The target is YafP, a putative N-acetyltransferase from Roseobacteraceae.

Target sequence: MPIEIRPLTPEDAETAAEIFFDAVHYGTADVYSLEQRTAWAGRVVNPNGWLRKFENTSGFAADIDDSMVGFMTLDAAGYIDLAFVKAELSGRGIGKLLYRQIEARAKAENLPRLTSEASTKAKPFFMRMGWQVDKEQAVTKNGISLTNFKMSKQLDAICRSASSRTTAKQRG

Starting 71-residue minibinder: EEIEISSKPYEEHSPEEKAYIDALHARMSEINRELRALGGRDPAARARLVEELEKIRDLYHRYTGDLPFPV

Predicted complex (target, then binder):
């Protein structure tokens, strides 16, 4: 079945909450314990607050058979706050299709770089998209610690020339 | 040594803590509007707004535990 990419809308908020819960609980079980996944995503799908998460951001949805199966967001500063795909559909290139739309929009808006705080699960995906790890960090919720990674990608923009050379040196 | 902020769902915070979280979100919204209004103009003002947004977002994420991100 073909994957269709479209703009994310506020009407997607409830389905986004369902995809988030699914992706965390079933898509990260190899890198996070049940206790960690429960602290992160809760015990049940909770759509409350998801409209608020979309208020300051734009994004894209991926549909199969007119049902959203993944989404990714971008704010005005170039921050990707949310990026989730249903666990059973992982590995089918859905994340890459979403990301290509995000990067194209960022370039059209002349953003100098993209940033995100990737889970241990998402880190390899962003590395394949040409991102770098800026910092490994431990984040805590209800006394439960999870590792994630501050990551970034410089775009071909006004500020690129200085930052990209430093990045190449650090990889040596 | 920093302000100690419990990472838990929004609903579990005290009314006073919720008021702080709401104010952080409102400031994030304001900065996003200012960034859109600037567009590509005034790179120094843009950089200052992005820096402030990053700091506020870190604090918001600590309070709400909306971390880590993508799978």
């Amino acid at each position: 079945m073909p994957i269709e990419i479209r703009p994310l809308t506020p009407e997607d908020a409830e389905t986004a909450a369902e995809i988030f819960f699914d992706a965390v609980h079933y898509g990260t079980a190899d890198v996070y314990s049940l206790e960690q996944r429960t602290a992160w995503a809760g015990r049940v799908v909770n759509p409350n607050g998801w409209l608020r998460k979309f208020e300051n951001t734009s994004g894209f949805a991926a549909d199969i058979d007119d049902s959203m199966v993944g989404f990714m967001t971008l704010d005005a500063a170039g921050y990707i706050d949310l990026a989730f795909v249903k666990a059973e559909l992982s590995g089918r290139g859905i994340g890459k299709l979403l990301y290509r739309q995000i990067e194209a929009r960022a370039k059209a808006e002349n953003l100098p770089r993209l940033t995100s705080e990737a889970s241990t699960k998402a880190k390899p995906f962003f590395m394949r998209m040409g991102w770098q790890v800026d910092k490994e960090q431990a984040v805590t919720k209800n006394g439960i610690s999870l590792t994630n990674f501050k990551m970034s990608k410089q775009l071909d923009a006004i500020c690129r020339s200085a930052s990209s050379r430093t990045t190449a040196k650090q990889r040596g | 040594e920093e302000i100690e902020i419990s990472s838990k769902p929004y609903e579990e915070h005290s009314p006073e803590e919720k008021a702080y979280i709401d104010a952080l979100h409102a400031r994030m919204s304001e900065i996003n509007r200012e960034l859109r209004a600037l567009g590509g103009r005034d790179p120094a003002a843009r950089a200052r707004l992005v820096e402030e947004l990053e700091k506020i977002r870190d604090l918001y994420h600590r309070y709400t535990g909306d971390l880590p991100f993508p799978v």

The site includes target R52, N56 and the loop around A76, which face the binder's two helices, and target A83, S119 and V139, which meet its C-terminal tail. All structures and binding effects here are predictions from modelled interfaces, not measurements. Residues belong to the binder unless assigned to the target.

## Mutant 1

Would the binder be expected to bind better or worse after Y10F, L35F and P70A?

Result: Worse, by prediction, so the starting design remains the incumbent, the best so far. In helix 1, F35 trades target A77 for L111, while F10 settles against target R52. A70 keeps proline's contacts and adds a backbone hydrogen bond to target E117. R46 loses its bond to target A76, but no single cause stands out.

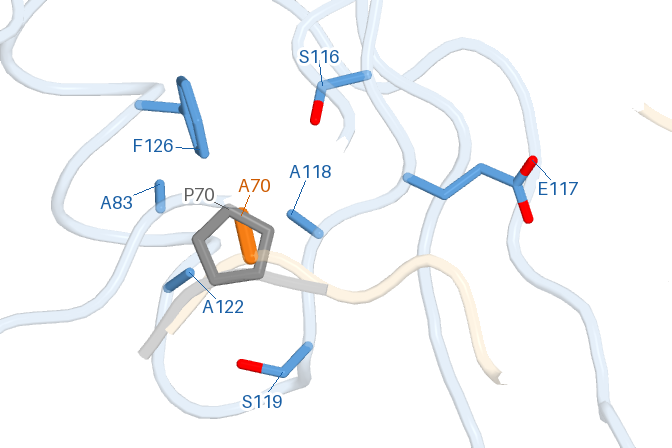
P70A near target A83, S119 and F126, with the old side chain gray, the new one orange and target residues blue. Here and below, any dashes link polar atoms that lie close in one sampled model; the text follows the consensus of the predictions, so the two can differ.

## Mutant 2

Hypothetically, would S7P and L67R make predicted binding worse or better?

Result: Better, and both carry forward. Loop position 7 loses only glancing contacts. In the tail, R67 exchanges contact with target V139 for a backbone hydrogen bond to target W40, and P68 gains target K53 and L82. The tail may sit better, though neither substitution is isolated.

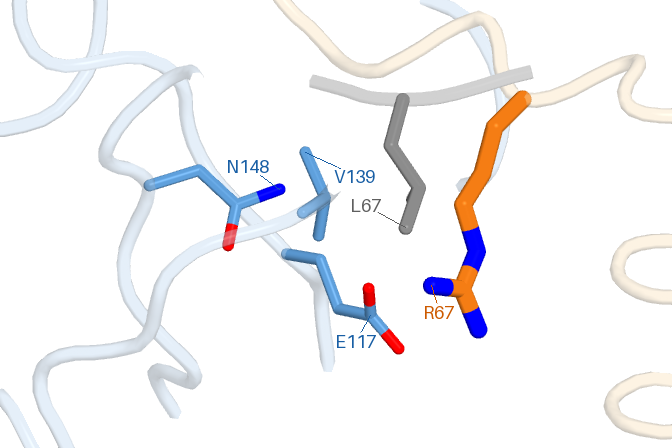
L67R beside target E117, V139 and N148.

## Mutant 3

Do D22E, Y60A and F69Y represent an improvement in predicted binding?

Result: No, a large regression. F69 rests against target W40, S119, V139 and N148; tyrosine loses that packing, suggesting its hydroxyl fits poorly. E22 keeps the salt bridge to target R52, and Y60 has little contact to lose.

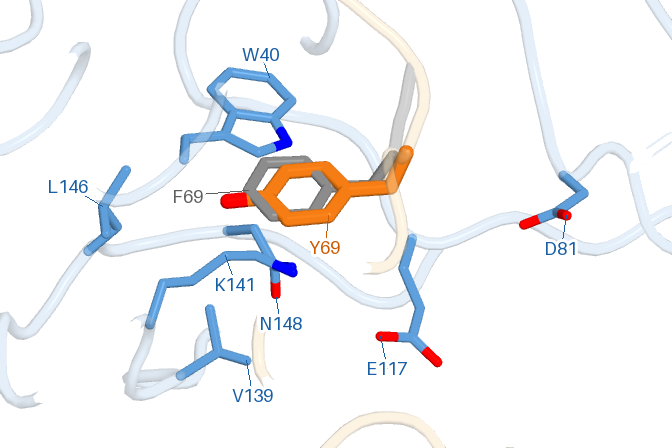
F69Y amid target W40, D81, V139 and N148.

## Mutant 4

Do R46F and H61R disrupt the modelled association with the target?

Result: No, they promote it, and both helix 2 substitutions join the incumbent. F46 gives up a hydrogen bond to target A76 to lie against nonpolar target L111 and P112. Whereas histidine only grazes target D81, the longer, positive R61 forms salt bridges with target D81 and E117 and hydrogen-bonds to target Y79. Either change could help.

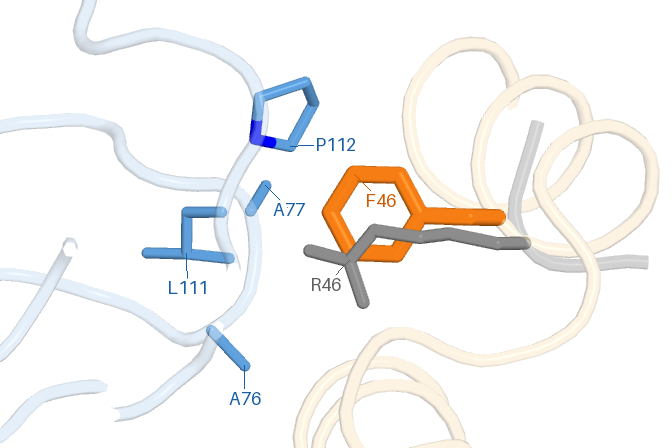
R46F beside target A76, A77, L111 and P112.

## Mutant 5

Do N32K, F69R and P70F improve or worsen computed binding?

Result: They worsen it greatly. R69 leaves the pocket at target W40, pairing with target D81 but approaching positive target K53. F70 takes over that pocket without proline's backbone bonds to target S119. K32 swaps hydrogen bonds for a salt bridge with target D75. The new contacts apparently cannot compensate.

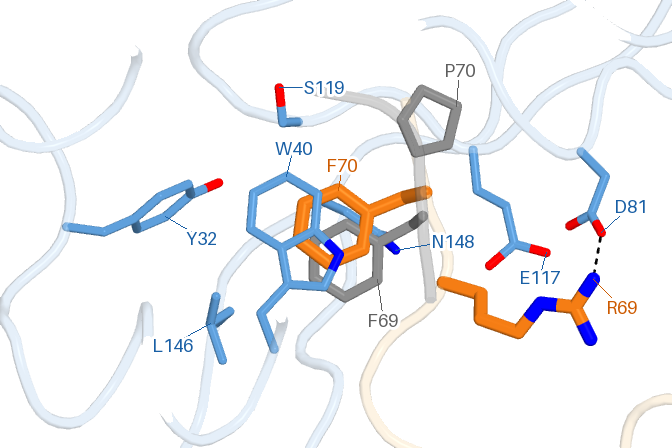
P70F and F69R near target Y32, W40 and D81, with the old binder overlaid on the new pose.

## Mutant 6

Would predicted binding be better or worse after A47E, R67L and P68V?

Result: Better, and all three carry forward. In helix 2, E47 forms a salt bridge with target R113, where alanine has no steady partner. The restored L67 keeps its contacts with target W40 and V139 and adds target K141. V68, like proline, meets target F20, K53 and L82. The credit cannot be divided.

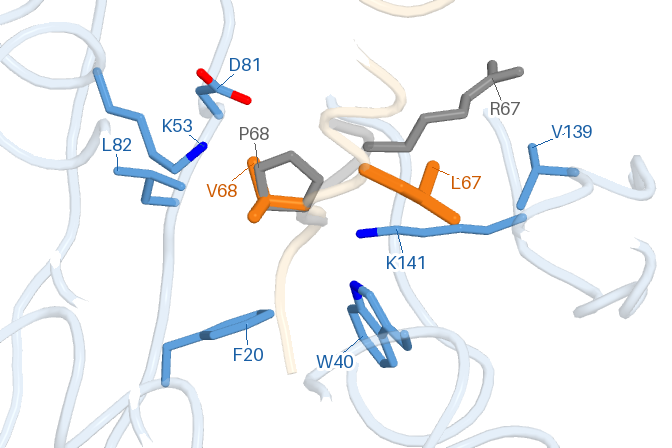
P68V and R67L among target F20, W40, L82 and K141.

## Mutant 7

Would L67R and F69L be expected to make this binder worse or better?

Result: Worse, in the model. R67 loses the backbone bond to target W40, and L69 retains only W40 of its target partners. Since L67R appears in an earlier improvement, losing the aromatic ring is the likelier cause.

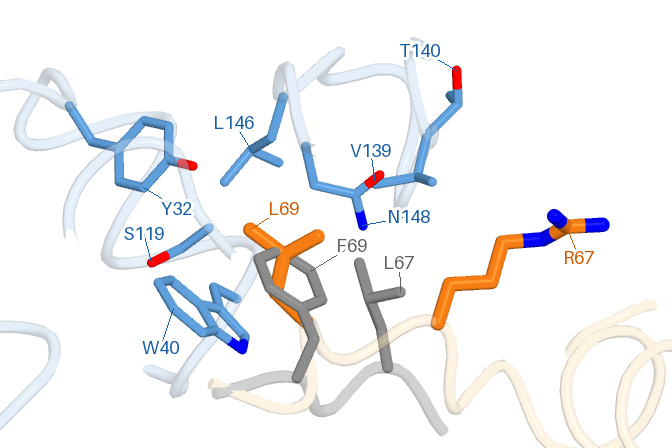
F69L and L67R near target W40, S119 and V139.

## Mutant 8

Is the mutant with D22E, R57W and F69L a predicted improvement in binding?

Result: No, a large regression. L69 loses target V139 and N148, again suggesting that leucine underfills the pocket. In helix 2, bulky W57 moves from target Y79 to D81. E22 preserves the salt bridge to target R52.

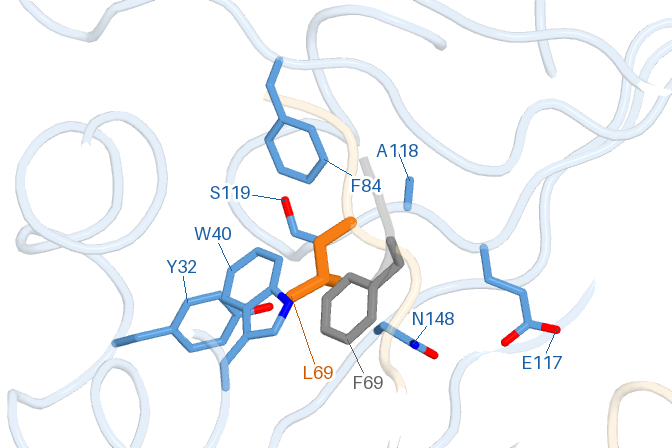
F69L beside target Y32, W40, S119 and N148.

## Mutant 9

Are E47R, Y60H and F69D predicted to disrupt association?

Result: Yes, severely, and the binder shifts. Reversing the charge at 47 removes the salt bridge to target R113. D69 only brushes target W40, plausibly because a small, charged group suits that pocket poorly. H60 has no steady partner.

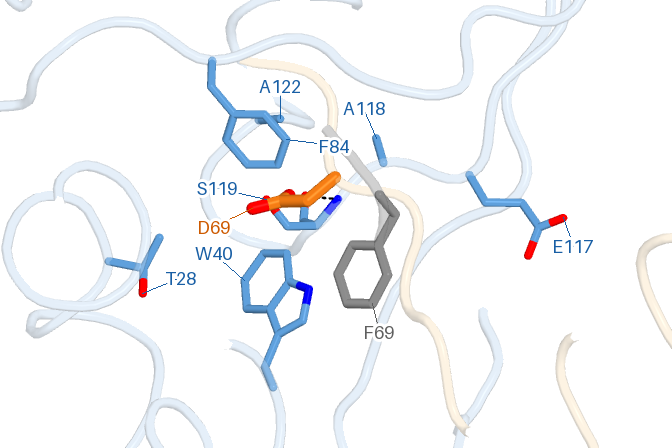
F69D near target W40, F84 and S119.

## Mutant 10

Do Y10F, G39A and P43Y improve or worsen modelled binding?

Result: Neither; they look neutral, and the incumbent stays. F10 and A39 remain peripheral. Unlike proline, Y43 in helix 2 reaches target P112 and hydrogen-bonds to the backbone of target N110, without evident net benefit.

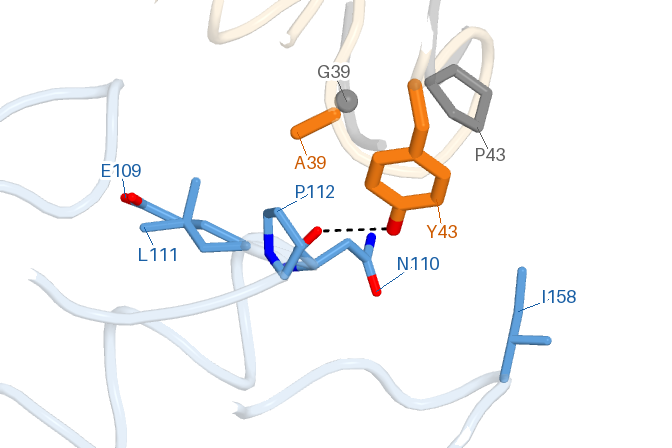
P43Y and G39A beside target E109, N110, L111 and P112.

## Mutant 11

Would the binder be expected to bind better or worse after R57Y, Y60R and D66Q?

Result: Far worse, by prediction. Neutral Q66 loses the tail's salt bridge to target K53, and R61 loses its hydrogen bond to target Y79. Such losses may outweigh Y57's new hydrogen bond to target D75 and R60's new salt bridge with target D81.

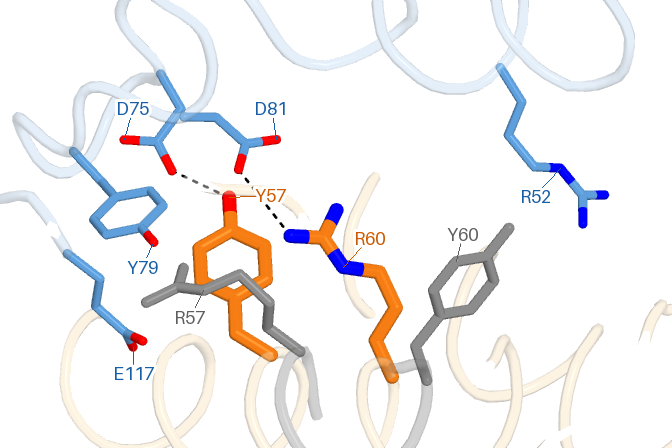
R57Y and Y60R near target D75, Y79 and D81.

## Mutant 12

Hypothetically, would L53Q, V68T and F69A make computed binding worse or better?

Result: Much worse. Polar T68 abandons target F20, K53 and L82 to hydrogen-bond with target D81, while little A69 keeps only target W40. Lost hydrophobic packing is the likely cost, since position 53 stays marginal.

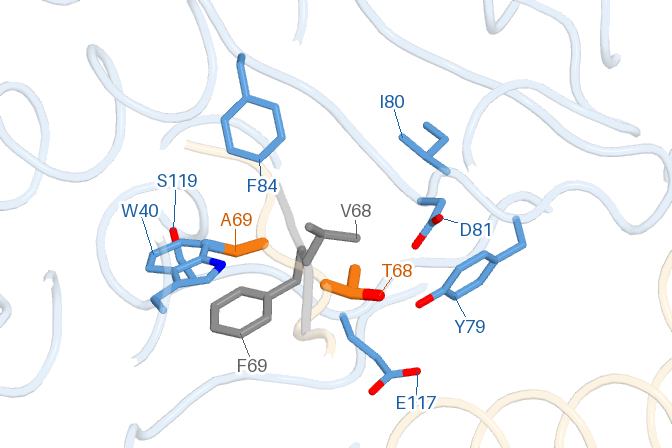
F69A and V68T near target W40, D81 and S119.

## Mutant 13

Do R36P, E47D and R57F represent an improvement in predicted binding?

Result: No, a large regression. D47 loses target R113, probably because aspartate is too short. F57 still meets target Y79, but R61 loses its bonds to target Y79 and D81. P36 keeps contact with target A76, though proline may strain helix 1.

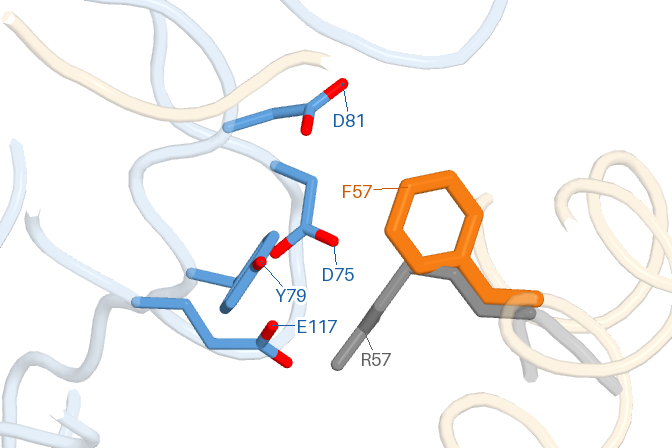
R57F beside target D75, Y79, D81 and E117.

## Mutant 14

Do F46I and V68E disrupt the modelled association?

Result: Yes, they weaken it. I46 loses the ring's contacts with target A77, L111 and P112, and E47 parts from target R113. E68 keeps valine's partners, adding target W50 and a salt bridge to target K53, although burying its charge may be costly.

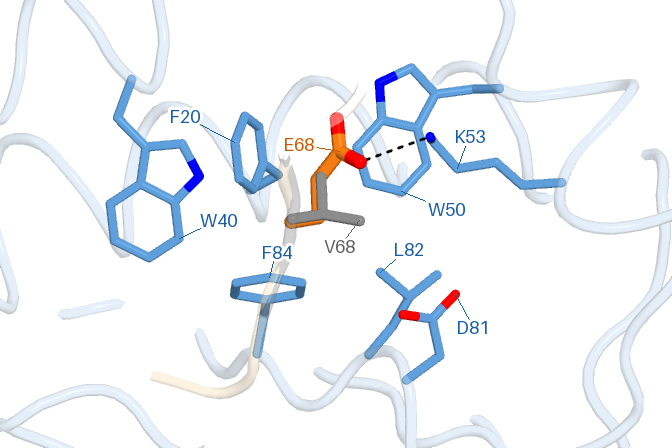
V68E among target F20, W50, K53 and L82.

## Mutant 15

Do N32K and L35E improve or worsen predicted binding?

Result: They worsen it greatly. K32 loses asparagine's hydrogen bond to the backbone of target A76. E35 loses leucine's contact with target A77 and approaches target E109, where like charges probably repel.

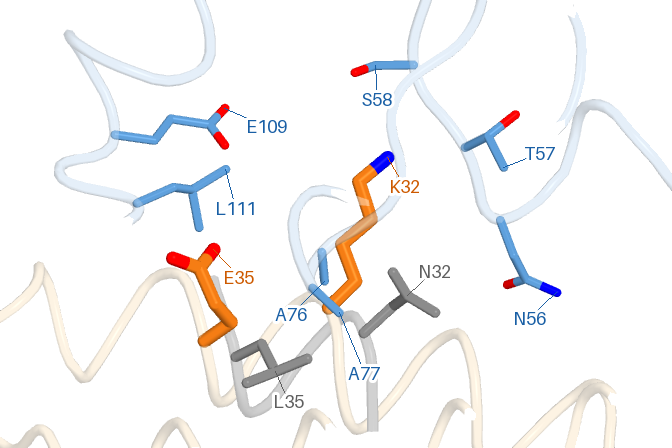
N32K and L35E near target N56, A76, A77 and E109.

## What this target wants

The overall best is mutant 6, predicted to bind far better than the start. It carries S7P, R46F, A47E, H61R and P68V, with position 67 back to leucine.

Final sequence: EEIEISPKPYEEHSPEEKAYIDALHARMSEINRELRALGGRDPAAFERLVEELEKIRDLYRRYTGDLVFPV

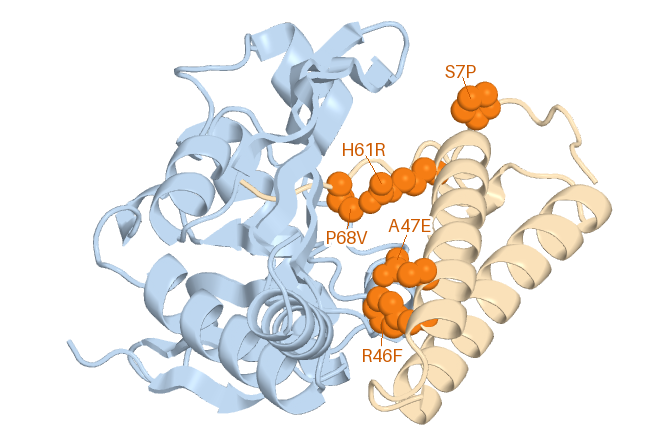
The final complex, with the target pale blue, the binder pale orange and side chains that differ from the start as orange spheres.

The predictions favor a largely hydrophobic tail: V68 against target F20 and L82, F69 beside target W40, and P70 and V71 making backbone bonds to target S119 and A83. Every mutant replacing F69 fares worse, although each also carries other substitutions.

Along the helices, they favor hydrogen-bonding N32 and nonpolar L35 and F46 around target A76, A77 and L111, with R57 against target Y79. Complementary charges complete the interface: D22 with target R52, E47 with target R113, R61 with target D81 and E117, and D66 with target K53.

Judging from these combined substitutions, the predictions argue against smaller or more polar residues at 69, polar ones at 68, lysine at 32, an acid at 35, and shortening or reversing the charged side chain at 47 or neutralizing the one at 66.